# Side-chain swaps in a nanobody against a Hymenobacter HAD family hydrolase

The target, a HAD family hydrolase from Hymenobacter: MTGSFGSRWPVAGALALLRRLKPDYIIGVVTNNRTAEQEEKLAFLGMSGLVDALITSESVGVLKPDPAIYQVALEQLRAAPAETVMVGDNWLADVVGALAVGIRPVWLNRHGAARPLAQVPELGSLEPLDQVCGVITGRQG

The starting nanobody, numbered sequentially like the target: EVQLVESGGGVVQPGGSLRLSCVASRIIVSSTFMAWYRQTPGNQRDWLATIAIDGSLFYADSVKGRFTVSRDNAKNTVYLQMNSLRPEDTALYYCRDGLNDYWGQGTLVTVSS

A model of the two together, with the target as the first chain:
Amino acid sequence: MTGSFGSRWPVAGALALLRRLKPDYIIGVVTNNRTAEQEEKLAFLGMSGLVDALITSESVGVLKPDPAIYQVALEQLRAAPAETVMVGDNWLADVVGALAVGIRPVWLNRHGAARPLAQVPELGSLEPLDQVCGVITGRQG
Amino acid sequence: EVQLVESGGGVVQPGGSLRLSCVASRIIVSSTFMAWYRQTPGNQRDWLATIAIDGSLFYADSVKGRFTVSRDNAKNTVYLQMNSLRPEDTALYYCRDGLNDYWGQGTLVTVSS
């Protein structure tokens, strides 16, 4: 199975979540940040060893939600869109962009905004870990 | 039950054009993400184009500038206009409701001289 995170987060629970997912998932980060800056943030947060691929807008030459950045991510992760989940907090860049290329989105709605599409699973935070994993893996339904 | 029915495939010479149609039943094409894919033997289905709920259009680089996705809400139909066709465009073409994960049966396009 393959998972991807659309936004860069210093969010409580992120490290524990990546550790829980790593045995069963190939993990990518897809971000509109610069490569060197993102690498430094991952290292500072202790996440460098948990991320299998870092796909940045700088390295691809386009920003989310341009389909090309997601296609590069899928190629690097060697993942089919149908076997891929994208978790992110930006509705346009992470949710709509994922849907456009056939990736399953999970919206991280930390601020309680109205959910535009009921079919898109949402999380309020990355805790508690078991509940979050259920949503990301699709085991909650 | 939801049905997506593709039509408009056929044999065309290189440089030619075809318009594919996808007629939907039991869903409203303007209430979801409608997409086109294609598949060659032995390969995964490749994403080509999407029309989102708000009408935003997304294209794979391989078809950008040659293919156009559109919809006609009154007919509950999505189209793929394919221009400047090449032999490598030969494939089964599928329509998909990506939000609800429904697929059509496919229509064959063959580009050969």

All structures here are modeled, so every effect on binding is a prediction rather than a measurement.

## CDR2 and CDR1

Does swapping the binder's Tyr59 to Trp make a better or a worse predicted binder?

Result: A worse one, so the starting design remains the running best. Tyr59, in CDR2, only grazes target Pro67, yet with Trp the binder has no reliable modeled placement. So faint a contact does not explain the loss.

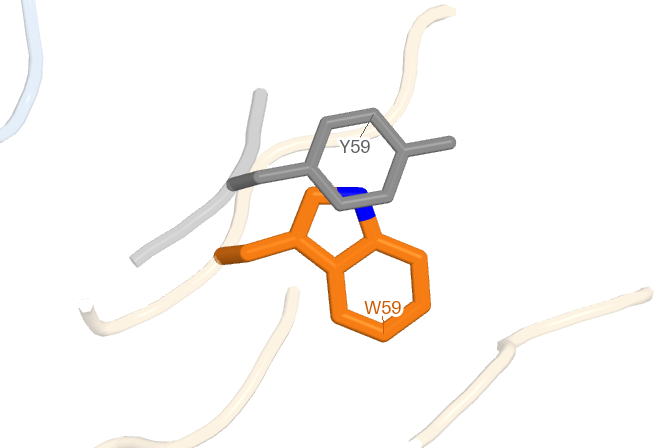
Tyr59 to Trp, with the old side chain gray and the new one orange; target residues, blue in these close-ups, are too distant to appear here. Dashes in these pictures mark polar contacts in a single prediction; some don't hold up in repeat predictions, and the text doesn't count them.

Should we expect Phe33 to Lys, in CDR1, to leave binding intact or change it?

Result: Change it, much for the worse, and the swap is dropped. Phe33 rests against target Val96 and Leu99, whereas the Lys variant finds no convincing position. A charged, flexible chain is probably a poor substitute for a flat ring on this nonpolar patch.

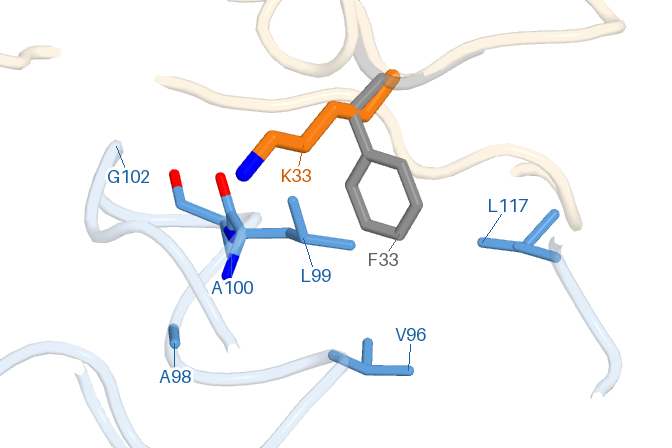
Phe33 to Lys, laid onto the earlier pose, near target Val96, Leu99 and Ala100.

Is Ile53 to Thr, in CDR2, likely to make the binder stickier?

Result: Yes, it is predicted to be stickier, and this variant becomes the running best. Ile53 leans on target Leu117, which the smaller Thr only brushes. Meanwhile, binder Phe33 gains contact with target Ala100, and binder Phe58 with target Val96. Trimming this side chain may let the aromatic rings settle more closely.

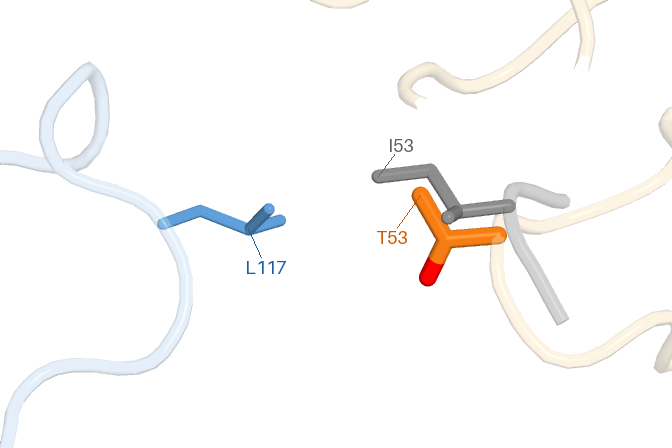
Ile53 to Thr beside target Leu117.

What does Phe33 to Trp do to predicted binding?

Result: It impairs binding severely and is not kept. Phe33 now covers target Val96, Leu99 and Ala100, but with Trp the complex cannot be modeled with confidence. Since Trp is also aromatic, the site seems to demand the right size and shape as well as nonpolar character.

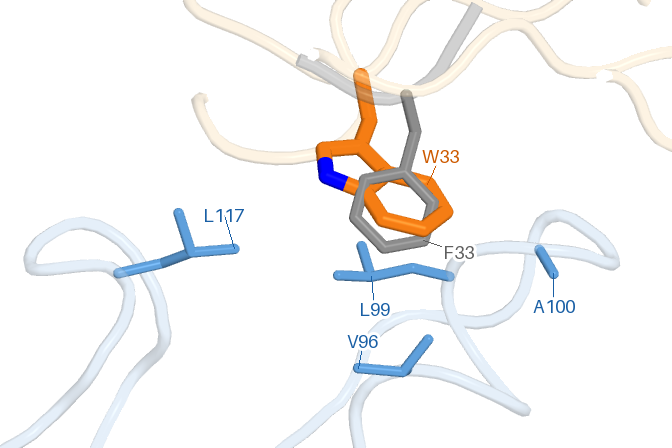
Phe33 to Trp among target Val96, Leu99, Ala100 and Leu117.

## CDR3 and CDR1

Say we swap Asn100 to Thr in the binder's CDR3. Does the model predict a gain, a loss or no real change?

Result: A large loss, so Asn stays. Asn100 hydrogen-bonds to target Gln119, and the Thr variant has no dependable placement. Thr can form hydrogen bonds too, but its shorter, branched side chain may miss this partner or alter the loop's shape.

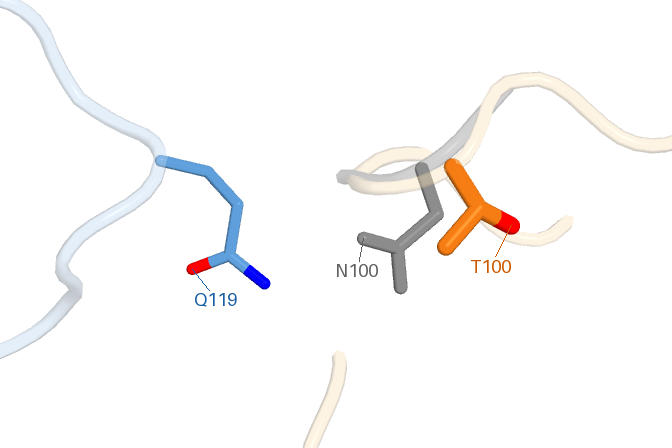
Asn100 to Thr, laid onto the earlier pose, near target Gln119.

Does Phe33 to Asp give a better or a worse predicted binder?

Result: A far worse one, and Phe33 is retained. The ring's contacts with target Val96, Leu99 and Ala100 give way to an uncertain complex. Asp is too short to cover this patch, and its charge would be costly to bury. Together, Lys, Trp and Asp suggest that the site needs a nonpolar group close to Phe in size.

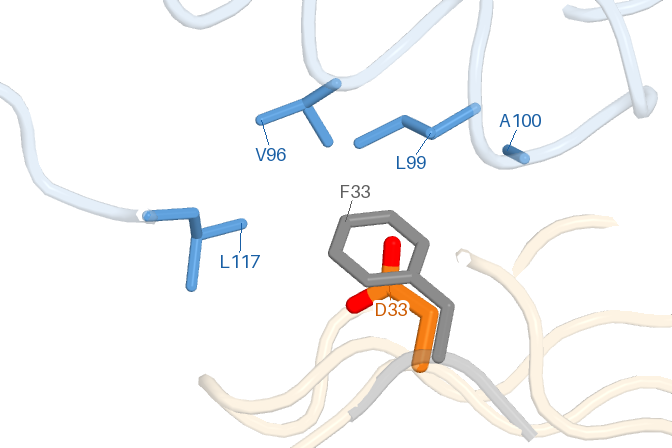
Phe33 to Asp, laid onto the earlier pose, facing target Val96, Leu99 and Ala100.

Should we expect Gly98 to Asn, in CDR3, to preserve binding or alter it?

Result: Alter it, for the better, so Asn98 joins Thr53 in the running best. Gly98 has no lasting contact, while Asn hydrogen-bonds to the backbone of target Leu99 and lies against target Gly102. Binder Arg96 also gains a hydrogen bond to that glycine's backbone, although binder Phe58 loses touch with target Val96. The new bonds, made where a target helix ends and its backbone is accessible, plausibly outweigh that loss.

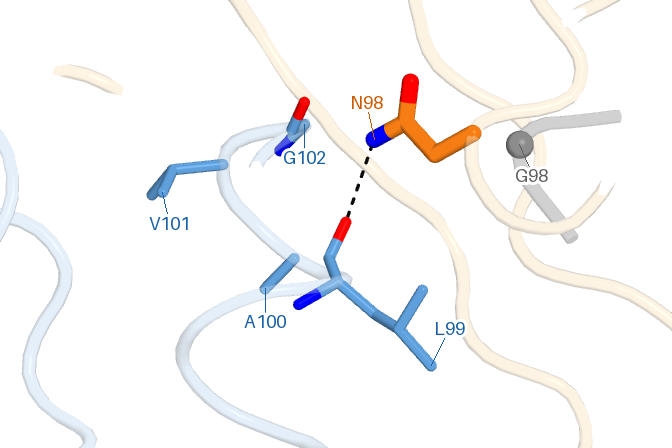
Gly98 to Asn beside target Leu99, Ala100, Val101 and Gly102.

Is the binder likely to grip more tightly with Arg96 to Thr, in CDR3?

Result: No, the predicted grip is much weaker, and the swap is set aside. Arg96 hydrogen-bonds to the backbone of target Gly102, and with Thr no trustworthy arrangement emerges. Thr's hydroxyl probably sits on too short a side chain to take over.

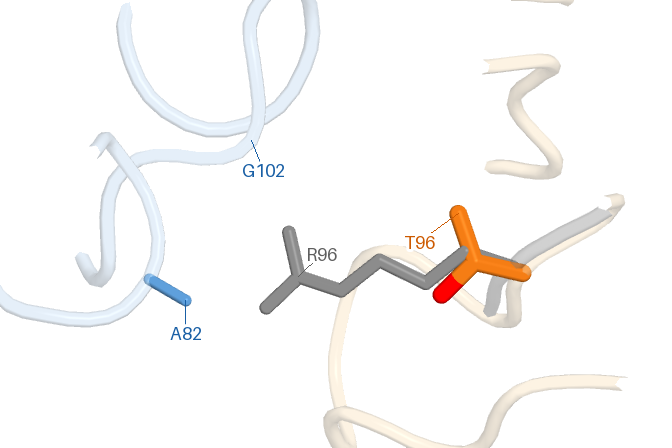
Arg96 to Thr, laid onto the earlier pose, near target Ala82 and Gly102.

How does Arg96 to Glu affect modeled binding?

Result: It impairs binding greatly, leaving the running best unchanged. The bond to target Gly102 is replaced by no clear binding arrangement at all. Glu is longer than Thr but reverses the charge, and its carboxylate cannot donate a hydrogen bond to a backbone carbonyl, as Arg likely does.

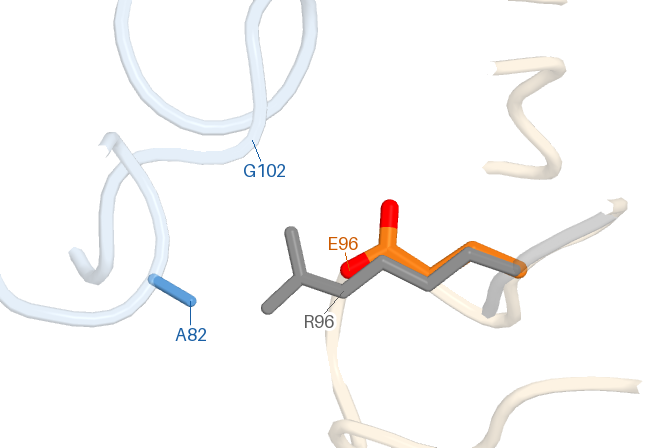
Arg96 to Glu, laid onto the earlier pose, with target Ala82 and Gly102.

## CDR2 and CDR3

Suppose we swap Thr50 to Ile in CDR2. Is the prediction a gain, a loss or no real change?

Result: A heavy loss, so Thr50 stays. It nestles against target Ala100 and hydrogen-bonds to its backbone, while the Ile variant cannot be placed reliably. Ile keeps Thr's branching but is larger and lacks the hydroxyl, and either difference could matter.

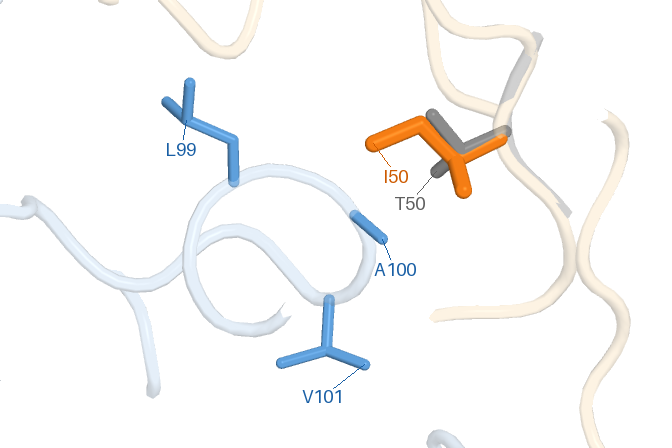
Thr50 to Ile, laid onto the earlier pose, beside target Leu99, Ala100 and Val101.

Would Thr50 to Phe make the predicted binder better or worse?

Result: Much worse, and it is discarded. Thr's close fit and hydrogen bond at target Ala100 again give way to an uncertain placement. Both replacements add bulk and remove the hydroxyl, suggesting a tight spot suited to a small polar side chain.

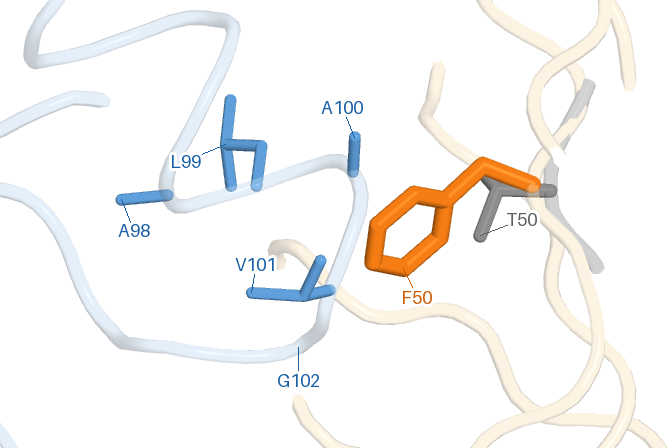
Thr50 to Phe, laid onto the earlier pose, near target Ala98 through Gly102.

Should we expect the binder's Leu99 to Tyr, in CDR3, to leave binding as it is or shift it?

Result: Shift it, sharply for the worse, so Leu is kept. Binder Leu99 sits against target Leu99 and Gln119. Tyr keeps both contacts, reaches target Val120 and hydrogen-bonds to the backbone of Gln119 and Val120. Binder Asn98 also gains a bond to the backbone of target Ala100. These additions do not explain the decline, and they show that a longer contact list need not mean stronger predicted binding.

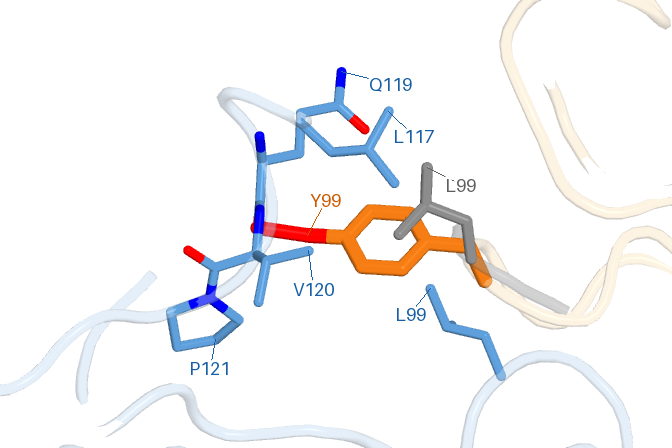
Binder Leu99 to Tyr among target Leu99, Leu117, Gln119, Val120 and Pro121.

Is Phe58 to Trp, in CDR2, likely to help the binder stick?

Result: Yes, the variant is likely stickier and becomes the running best. Phe58 touches target Pro67 and Ala100, and Trp keeps these while extending to target Pro65 and Val96. Proline rings pair well with aromatic faces, and this patch appears broad enough for the larger side chain.

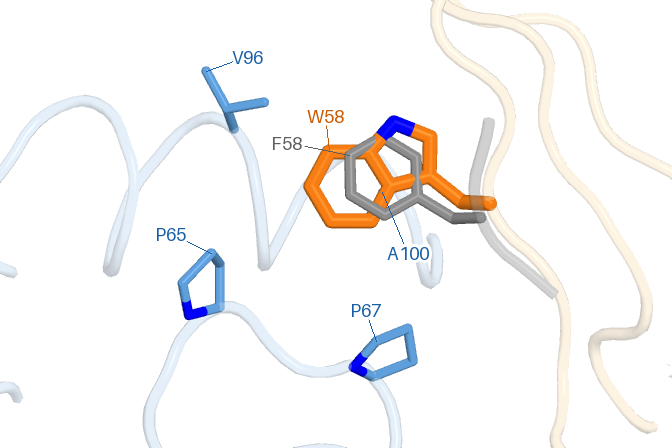
Phe58 to Trp against target Pro65, Pro67, Val96 and Ala100.

What does Arg96 to Ile do to computed binding?

Result: It impairs binding badly and is not carried forward. In the running best, Arg96 rests on target Ala82 as well as bonding to the backbone of target Gly102. Ile holds no consistent contact with the target, presumably because it lacks both the reach and a polar tip.

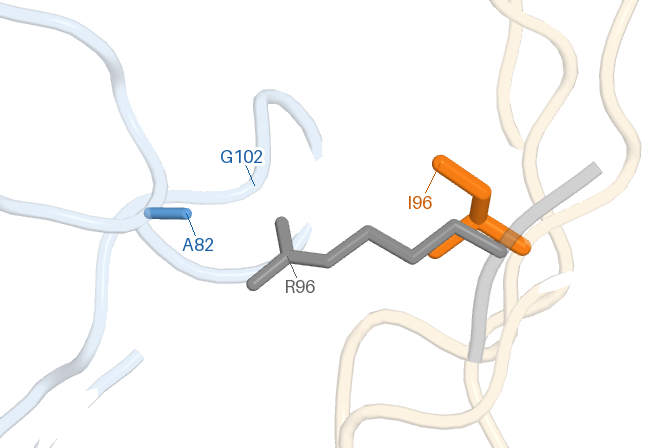
Arg96 to Ile near target Ala82 and Gly102.

Say we swap Arg96 to Gly. Is the forecast a gain, a loss or no real change?

Result: A large loss, so Arg96 remains. Gly has no side chain to reach target Ala82 or Gly102, and the binder's position becomes uncertain. All the replacements here point to a need for a long hydrogen-bond donor, though they do not separate length from positive charge.

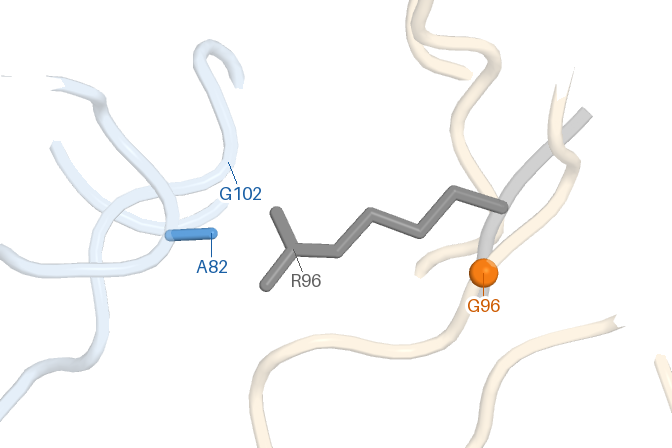
Arg96 to Gly, laid onto the earlier pose, opposite target Ala82 and Gly102.

## The whole interface

The best design combines Ile53 to Thr, Gly98 to Asn and Phe58 to Trp. It is predicted to bind far better than the start, with a confidently modeled interface.

Its sequence: EVQLVESGGGVVQPGGSLRLSCVASRIIVSSTFMAWYRQTPGNQRDWLATIATDGSLWYADSVKGRFTVSRDNAKNTVYLQMNSLRPEDTALYYCRDNLNDYWGQGTLVTVSS

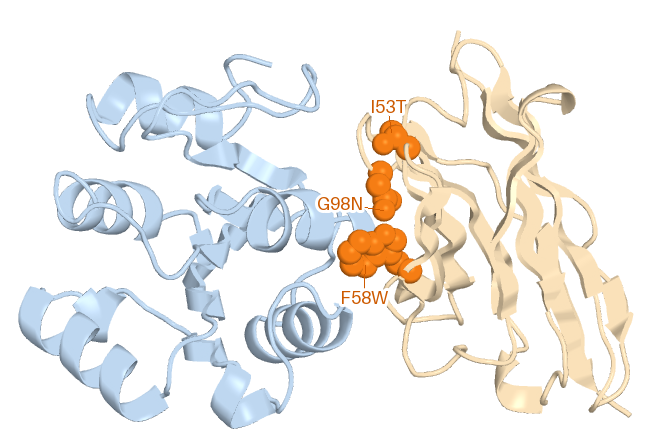
The final complex, with the target pale blue, the binder pale orange and side chains that differ from the start as orange spheres.

## What this target wants

The predictions favor aromatic cover over the target's nonpolar patch of Pro65, Pro67, Val96, Leu99 and Ala100, with Phe at binder position 33 and Trp at 58. Framework Trp47, never varied, also meets target Pro67, Gln71, Ala100 and Val101 and bonds to the backbone of Ala100.

They also favor hydrogen bonds to the target's backbone: small Thr50 to target Ala100, Asn98 to target Leu99 and long Arg96 to target Gly102. Untested framework Gln44 adds one to target Ala80. Elsewhere on the binder, the models prefer Thr to Ile at 53, Leu to Tyr at 99, Asn to Thr at 100 and Tyr to Trp at 59.

The predictions argue against charge or extra bulk at binder position 33, larger nonpolar groups at 50, and shorter or acidic side chains at 96.